Changes to a minibinder against curli assembly protein CsgC

The target was curli assembly protein CsgC from Aurantimonadaceae.

Target sequence: MRAAGRHSALLAAGIMLVTGGASRAAEPGAIAAIVVEPTDDGVRMTGRAVALSVLSVDAKMTIERSGSGGRTSTSQGGRFTLEKGESADVATVGLSMAAGDALSVELVLSVDGRTIARSVVETAP

Starting binder: MSRPRRAVVRADRGQRVRIVIEFEVNGFRITQTSEMDVPPGTEVVFFDPDDDDDDPLAIFRLPDGLEIVFYRRADGSVVVAELYRPEAA

Modelled complex:
């Protein structure tokens, strides 16, 4: 029994010769999100990975801060094995209003060296 | 003044989706740009940023019924949470 009437002709025709439907092997997928929370004197940002499929993801969160105290850039990261719908918090960074600092945060998620998700947060001074 | 209240983007094939969300937290104007690979059939719904409603900021609806939601809490924080999963079958 073969599958007919699948989604796009490109996917169904090319791939589904293998099984009773289009190739359902999901590409590894994840969402890179930066959660932004108010604090007493500014904001706190947390890099979060949310799995759209079972995967092991390499996460790298790069934080760039600039202001009156100078410019800094740091990176934090790790490898996370996640079930579908599971999330992990990669790193947290804060920004103070009183210091007038600008903050740029980038979270990159990759599998086997291939970037599968990215989120960048930028604040205006 | 008036912005699109709701927009739906549908990924007819596996593809990379780019989302830009602008919001304000504790006086900071913030732009979050997110890119991700989504499976075919994924629907991305954008909502009105008007705060007089409990609407989320965006919803990713996967073809198996899983929803991943960007929403704003009452304290102004922006979070990503799972709000719906497919029924056990």
């Amino acid at each position: 029994m073969r599958a007919a009437g699948r989604h796009s002709a490109l996917l169904a025709a090319g791939i589904m010769l293998v099984t009773g439907g289009a190739s359902r092997a999901a590409e590894p997928g994840a969402i890179a999100a930066i959660v932004v929370e108010p604090t007493d004197d500014g904001v706190r940002m947390t890099g979060r990975a949310v799995a759209l499929s079972v995967l092991s993801v390499d996460a790298k969160m790069t934080i760039e801060r600039s202001g009156s105290g100078g410019r800094t850039s740091t990176s934090q990261g790790g490898r996370f094995t996640l079930e579908k719908g599971e999330s992990a918090d990669v790193a947290t960074v804060g920004l103070s209003m009183a210091a007038g600092d600008a903050l740029s945060v980038e979270l990159v998620l990759s599998v086997d060296g291939r970037t599968i998700a990215r989120s960048v947060v930028e604040t205006a001074p | 003044m008036s912005r699109p209240r709701r927009a739906v983007v549908r990924a007819d094939r596996g593809q990379r989706v780019r989302i830009v969300i602008e919001f304000e937290v504790n006086g900071f104007r913030i732009t979050q740009t997110s890119e991700m690979d989504v499976p075919p059939g994924t629907e991305v719904v954008f909502f009105d940023p008007d705060d007089d409603d409990d609407d989320p900021l965006a919803i990713f609806r996967l073809p198996d019924g899983l929803e991943i939601v960007f929403y704003r809490r009452a304290d102004g924080s922006v979070v990503v949470a799972e709000l719906y999963r497919p029924e056990a079958a």

All structures and binding changes described here were predicted by computation, not observed in experiments.

Mutant 1. The change p.Phe23Ile replaced a ring on binder strand 2 that rested against target Val36. With this change, predicted binding held steady, and the starting design remained the running best. Ile23 made no lasting contact, the binder shifted, and its Asp75 left target Pro38. The ring seemed dispensable here.

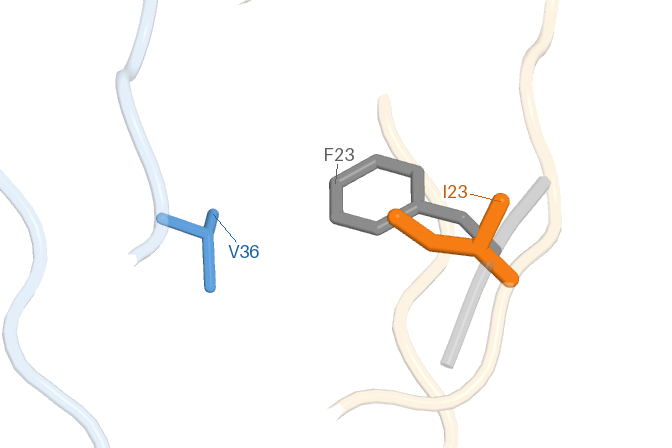
The p.Phe23Ile site beside target Val36, with the old side chain gray, the new one orange and target residues blue. The close-ups each come from a single predicted structure, whose polar contacts are dashed; the discussion ignores those that don't recur across predictions.

Mutant 2. The change p.Pro40Val altered a binder loop residue with no stable target contact. Basically, it pushed predicted binding nowhere and was not kept. Val40 also stayed clear of the target. The binder moved, separating its Phe28 from target Val43 and its Ile68 from target Val50, at no evident cost.

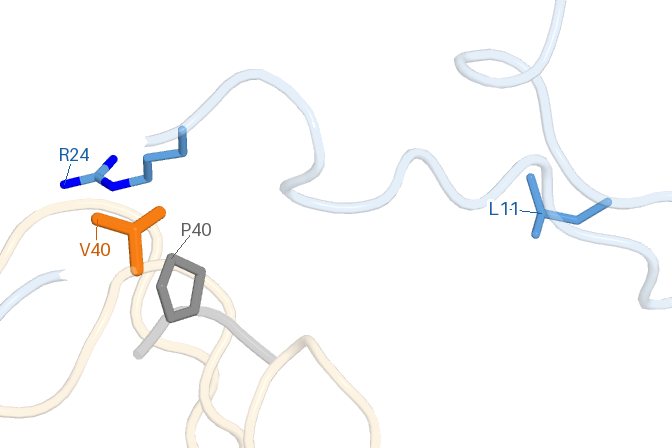
The p.Pro40Val site with target Leu11 and Arg24.

Mutant 3. In p.Ser34Gln, the original serine on binder strand 3 hydrogen-bonded to target Ser119. Per the run, the change appeared neutral for predicted binding, and it was set aside. In a shifted pose, the longer Gln34 bonded to the backbone of target Ala32 instead, perhaps an even trade, while binder Phe60 and Ile68 lost some packing.

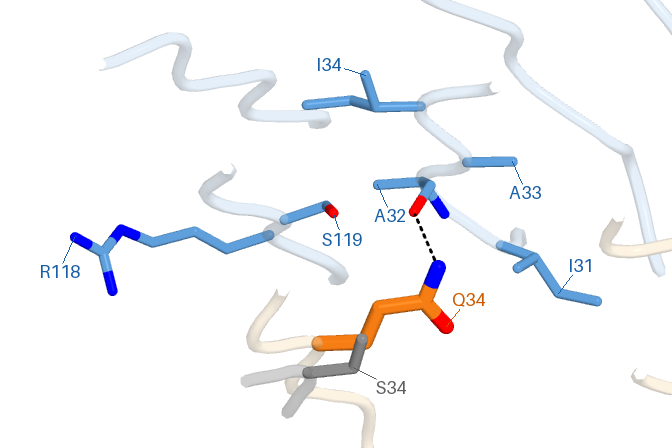
The p.Ser34Gln site with target Ala32 and Ser119, the old binder overlaid on the new pose.

Mutant 4. The change p.Met36His replaced a strand 3 methionine that lay against target Ile31 and Ala117. With it, predicted binding improved, and this mutant became the running best. His36 packed against target Ile31 and Ala32 and hydrogen-bonded to the Ala32 backbone. The binder resettled: its Asp37 gained backbone pairing with target Ala30 and packing against Ile116, and its Val38 reached target Leu52, although its Ser34 lost the bond to Ser119. A ring able both to pack and to hydrogen-bond probably suited this exposed stretch of backbone.

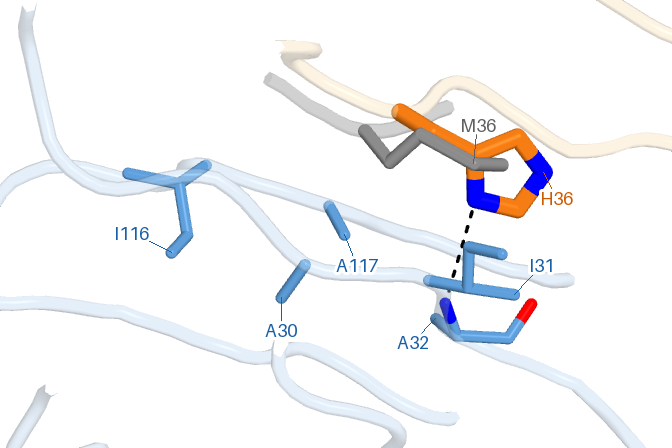
The p.Met36His site with target Ala30, Ile31, Ala32 and Ala117, the old binder overlaid on the new pose.

Mutant 5. In p.Pro39Arg, the original loop proline sat against target Leu52. Basically, the change pushed predicted binding downward, and it was dropped. Arg39 found no steady partner, the pose moved, and the bonds from binder His36 and Asp37 to target Ala32 and Ala30 disappeared. The rigid, nonpolar proline may have held the end of strand 3 in place.

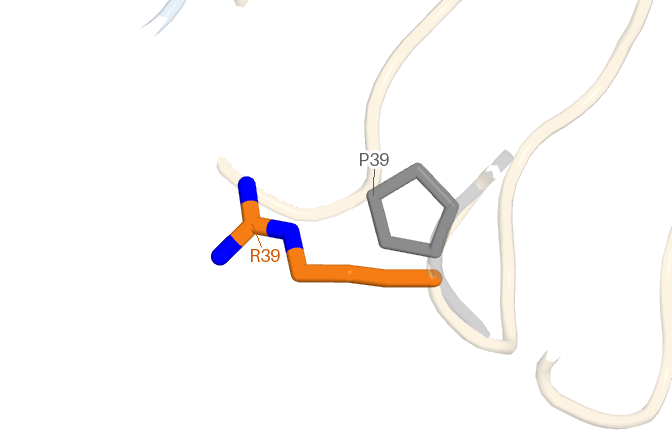
The p.Pro39Arg site, the old binder overlaid on the new pose, with no target residue near enough to draw.

Mutant 6. The change p.Arg29Pro fell on strand 3, where the arginine paired backbone to backbone with target Ala124. Per the run, it appeared neutral for predicted binding and was not carried forward. Pro29, which lacks a backbone NH, only grazed target Glu122, Thr123 and Ala124. This end of the pairing apparently tolerated some fraying.

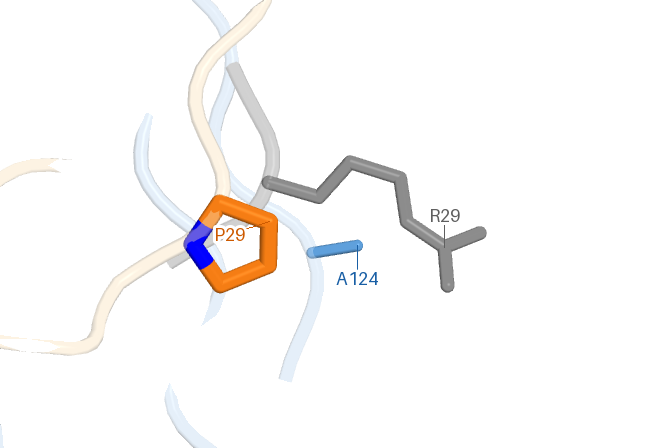
The p.Arg29Pro site beside target Ala124.

Mutant 7. This mutant combined p.Ile30Phe and p.Ser77Ala. Ile30 on strand 3 only brushed target Val36, Met45 and Val121 to Thr123, while Ser77 on strand 7 lay against target Glu37. With both changes, predicted binding improved, giving a new running best. Phe30 packed among target Val43, Met45, Met97, Val121 and Thr123, as binder Phe28 withdrew from Gly42 and Val43. Ala77 stayed against Glu37. Better filling of a largely hydrophobic hollow was a plausible reason, but neither change was tested alone.

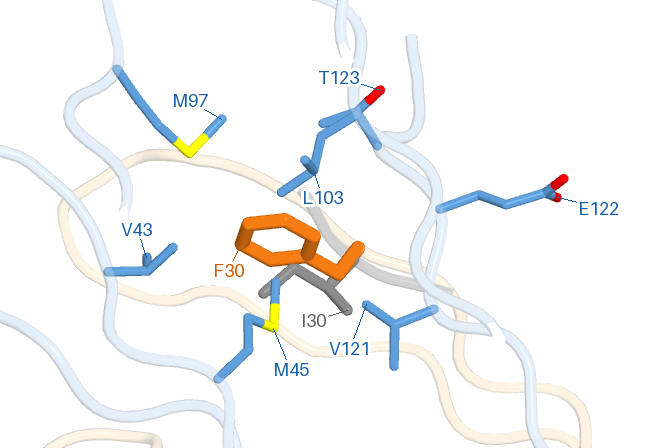
The p.Ile30Phe site with target Val43, Met45, Met97, Val121 and Thr123, the old binder overlaid on the new pose.

Mutant 8. Here p.Glu22Leu accompanied p.Asn26Gln. Glu22 on strand 2 skimmed target Leu11, and loop residue Asn26 touched target Pro38 and hydrogen-bonded to the backbones of Thr39 and Gly42. Basically, the pair pushed predicted binding nowhere, and neither was kept. Leu22 had no stable contact. Gln26 lost the Gly42 bond but retained Pro38 and Thr39, so either amide seemed able to serve this loop.

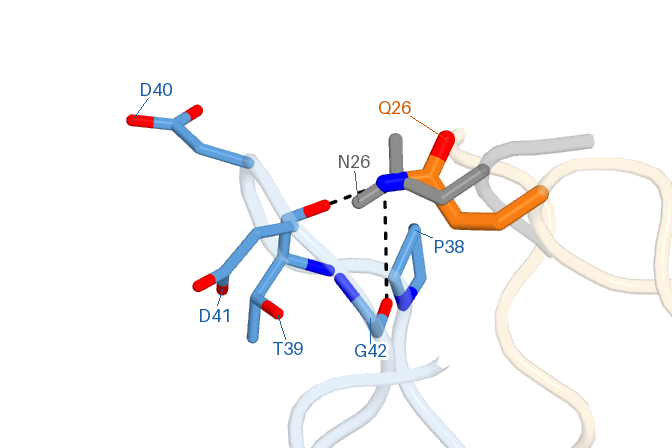
The p.Asn26Gln site with target Pro38, Thr39 and Gly42.

Mutant 9. The changes p.Phe30Ile and p.His36Met restored two starting residues. Phe30 had occupied the hollow around target Met45, and His36 had engaged target Ile31 and Ala32. Per the run, the pair appeared to compromise predicted binding, and it was discarded. In a shifted pose, Ile30 touched only target Val36 and Thr123, Met36 kept only Ile31, and binder Asp37 lost its pairing with Ala30. A few gains elsewhere evidently did not compensate. The result agreed with mutant 4 but did not isolate position 30.

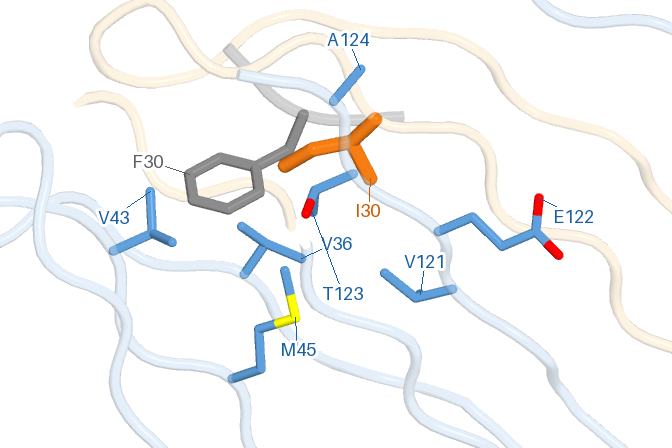
The p.Phe30Ile site with target Val36, Val43, Met45 and Thr123.

Mutant 10. In p.Ile68Tyr, the original isoleucine on strand 6 rested on target Ile31 and Val50. With this change, predicted binding weakened, so Ile68 stayed. Tyr68 retained both partners and added target Leu52 and Gly85, while the binder shifted. The contacts did not explain the loss, though a bulky ring with a hydroxyl may have fitted this aliphatic patch poorly.

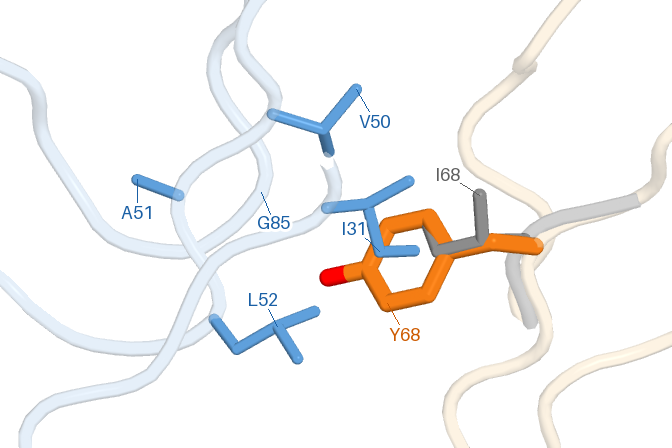
The p.Ile68Tyr site with target Ile31, Val50, Leu52 and Gly85.

Mutant 11. The change p.Asp37Asn removed the charge from a strand 3 residue that paired with the backbones of target Ala30 and Ile116 and packed against Ile116. Basically, it pushed predicted binding nowhere and was left out. Asn37 preserved those contacts and added a hydrogen bond to target Glu27. The position probably worked mainly through its backbone.

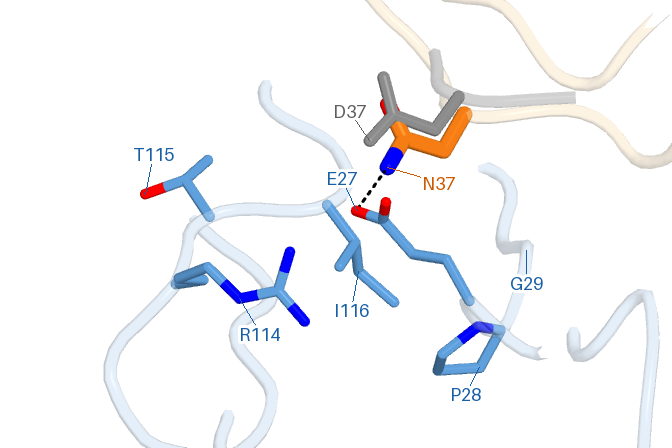
The p.Asp37Asn site with target Glu27 and Ile116.

Mutant 12. In p.Glu82Asn, the glutamate on strand 7 had hydrogen-bonded to target Ser87. Per the run, the change appeared neutral for predicted binding, and Glu82 was retained. The shorter Asn82 bonded to the backbone of target Gly85, and binder Val79 gained contact with target Val35. One polar contact seemed to substitute for another.

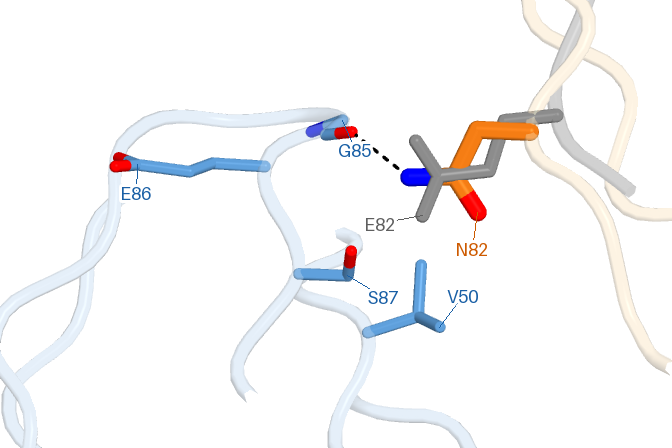
The p.Glu82Asn site with target Gly85 and Ser87.

Mutant 13. The changes p.Phe28Gln and p.Arg29Glu altered the start of strand 3. Phe28 lay against target Met97, and Arg29 bonded to the backbones of target Ala124 and Pro125. With both, predicted binding held steady, and the running best stood. Gln28 touched Met97 and Thr123, while Glu29 kept the Ala124 pairing but lost Pro125. Together with mutant 6, this suggested little preference for a particular side chain at position 29.

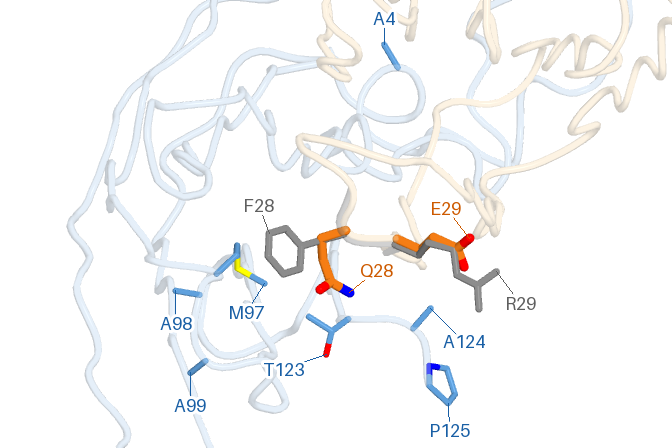
The p.Phe28Gln and p.Arg29Glu sites with target Met97, Thr123, Ala124 and Pro125.

Mutant 14. This mutant joined p.Arg6Thr and p.Thr33Asn. Arg6 on strand 1 had no lasting target contact, and Thr33 on strand 3 paired with the backbone of target Val120. Basically, the two pushed predicted binding nowhere and were not kept. Thr6 remained unengaged, and Asn33 maintained the pairing, which probably needed little from the side chain.

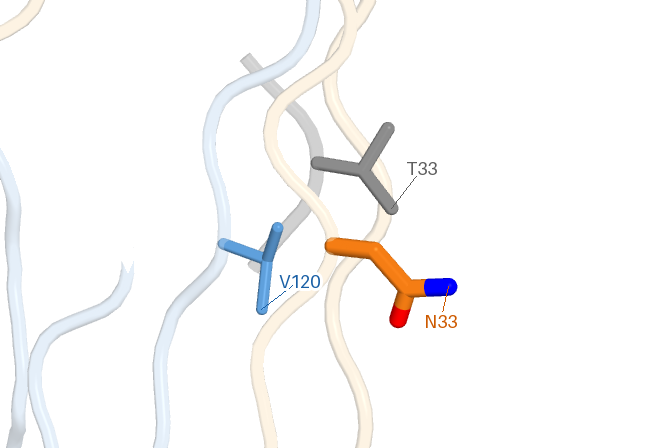
The p.Thr33Asn site beside target Val120.

Mutant 15. In p.Val78Leu, the valine on strand 7 made only glancing contact with target Ile34, Val35 and Val36. Per the run, the change appeared to boost predicted binding, and this mutant became the running best. Leu78 paired with the backbone of target Val36, as Val78 had in the starting design, and binder Pro49 reached target Ala12. The longer side chain may have seated strand 7 better against the neighboring target strand.

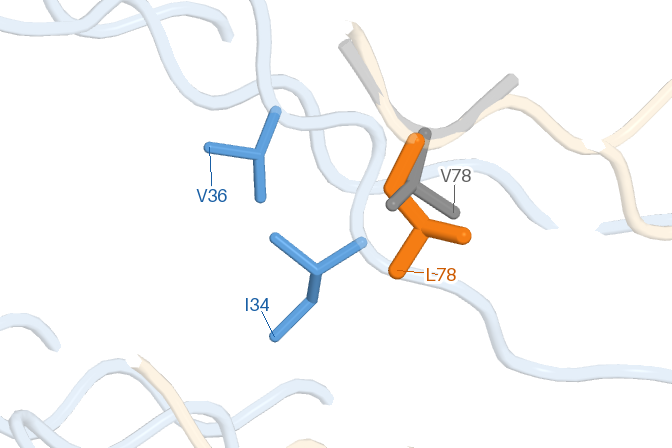
The p.Val78Leu site with target Ile34 and Val36.

Mutant 16. Here p.Val25Phe came with p.Arg73Ser. Val25 on strand 2 nestled against target Val36, Glu37, Pro38 and Val43, and Arg73 on strand 6 packed against Glu37 and formed a salt bridge with it. With the pair, predicted binding weakened, and both were dropped. Phe25 kept the same partners, but Ser73 had none. Despite gains at binder Phe28 and Glu82, binder Asn26 lost target Pro38 and Gly42, and binder Pro49 lost Ala12. The missing salt bridge, crowding by the ring, or both could have been responsible.

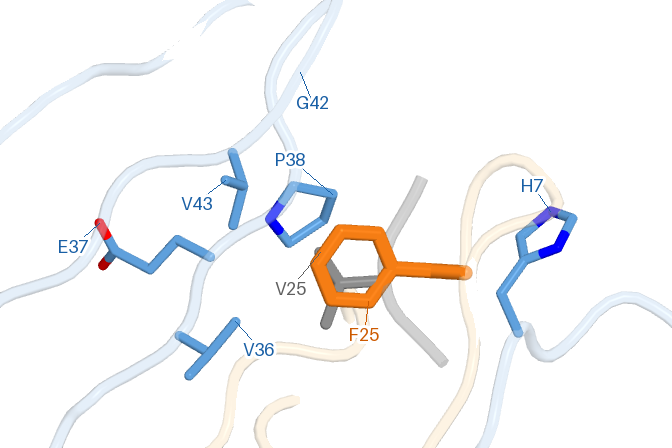
The p.Val25Phe site with target Val36, Glu37, Pro38 and Val43.

Mutant 17. This mutant combined p.Gly14Ser and p.Glu22Asn. Loop residue Gly14 brushed target Gly21 and Ser23, and Glu22 on strand 2 now rested against target Leu11. Basically, the pair pushed predicted binding upward, making a new running best. Ser14 touched and hydrogen-bonded to target Glu27, while Asn22 only grazed Ala12. Binder Ile68 and Glu82 gained target Leu52 and Val50 respectively, and binder Val80 lost Arg48. The hydroxyl meeting a carboxylate offered a possible explanation, though the two changes were not separated.

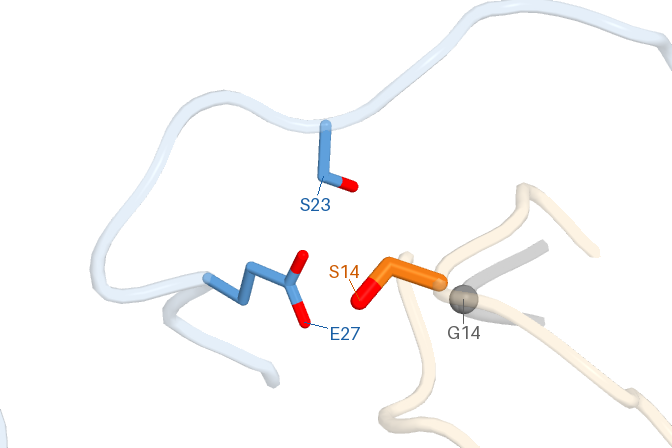
The p.Gly14Ser site with target Ser23 and Glu27.

Mutant 18. The change p.Val80Ile enlarged a strand 7 residue that sat against target Ala33. Per the run, it appeared to compromise predicted binding, and Val80 stayed. Ile80 kept Ala33 and made a backbone hydrogen bond to target Arg48, but binder Arg73 and Glu82 lost their packing against target Glu37 and Val50. The extra carbon may have disturbed an already close fit.

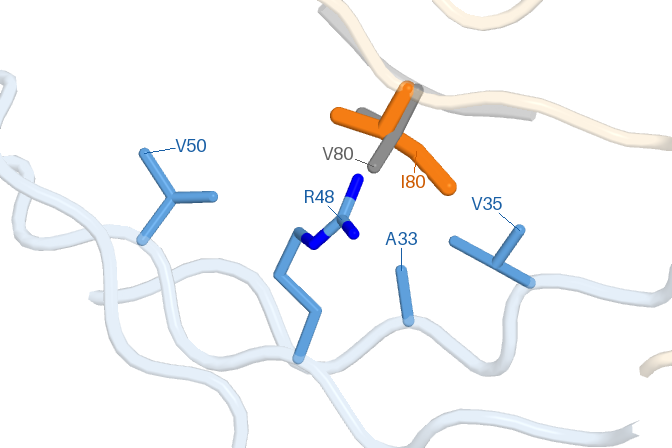
The p.Val80Ile site with target Ala33, Val35, Arg48 and Val50.

Mutant 19. The changes p.Asp48Arg and p.Pro49Phe fell in a binder loop, where Asp48 had no steady target contact and Pro49 touched target Ala12. With both, predicted binding held steady, and neither was kept. Arg48 found no partner, and Phe49 only skimmed target Leu10, suggesting that this loop contributed little.

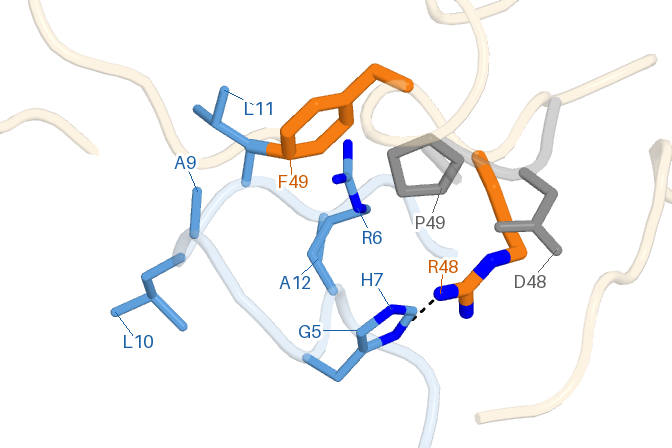
The p.Asp48Arg and p.Pro49Phe sites with target Leu10, Leu11 and Ala12.

The best design overall was mutant 17, carrying p.Gly14Ser, p.Glu22Asn, p.Ile30Phe, p.Met36His, p.Ser77Ala and p.Val78Leu. It was predicted to bind far better than the starting design, with a confidently modelled interface.

Final binder: MSRPRRAVVRADRSQRVRIVINFEVNGFRFTQTSEHDVPPGTEVVFFDPDDDDDDPLAIFRLPDGLEIVFYRRADGALVVAELYRPEAA

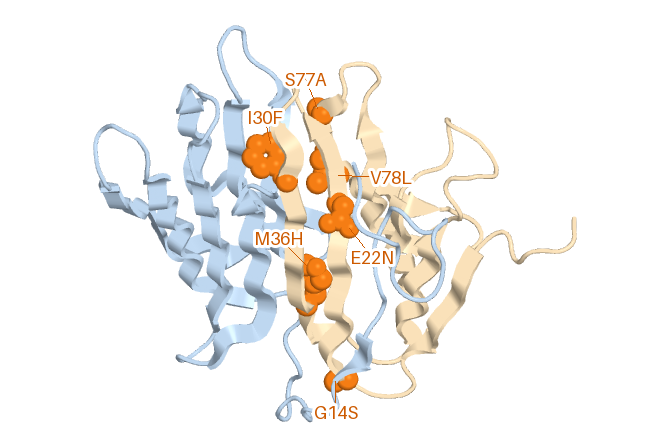
The whole final complex, with the target pale blue, the binder pale orange and side chains that differ from the start as orange spheres.

For this target, the predictions favored strand pairing supported by well-fitted nonpolar side chains. Binder strand 3 paired with the target backbone from Ile116 to Ala124, strand 2 ran along target Ala13 to Thr19, and binder Leu78 paired with target Val36. Binder positions 29, 33 and 37, which acted mainly through their backbones, tolerated the substitutions tried.

The clearest side-chain preferences, each from a single change, were histidine at binder position 36, packing and hydrogen-bonding at target Ile31 and Ala32, and leucine at 78. The predictions also favored proline at 39 and isoleucine at 68 near target Leu52, and valine at 80 over target Ala33. Less certainly, since these came in paired changes, they favored an aromatic ring at 30 in the hollow around target Met45, a small hydrogen-bond donor at 14 facing target Glu27, and keeping Val25 together with the Arg73 salt bridge to target Glu37.

The predictions argued against arginine at 39 and against added bulk at 68 or 80, where the larger residues made extra contacts yet weakened modelled binding.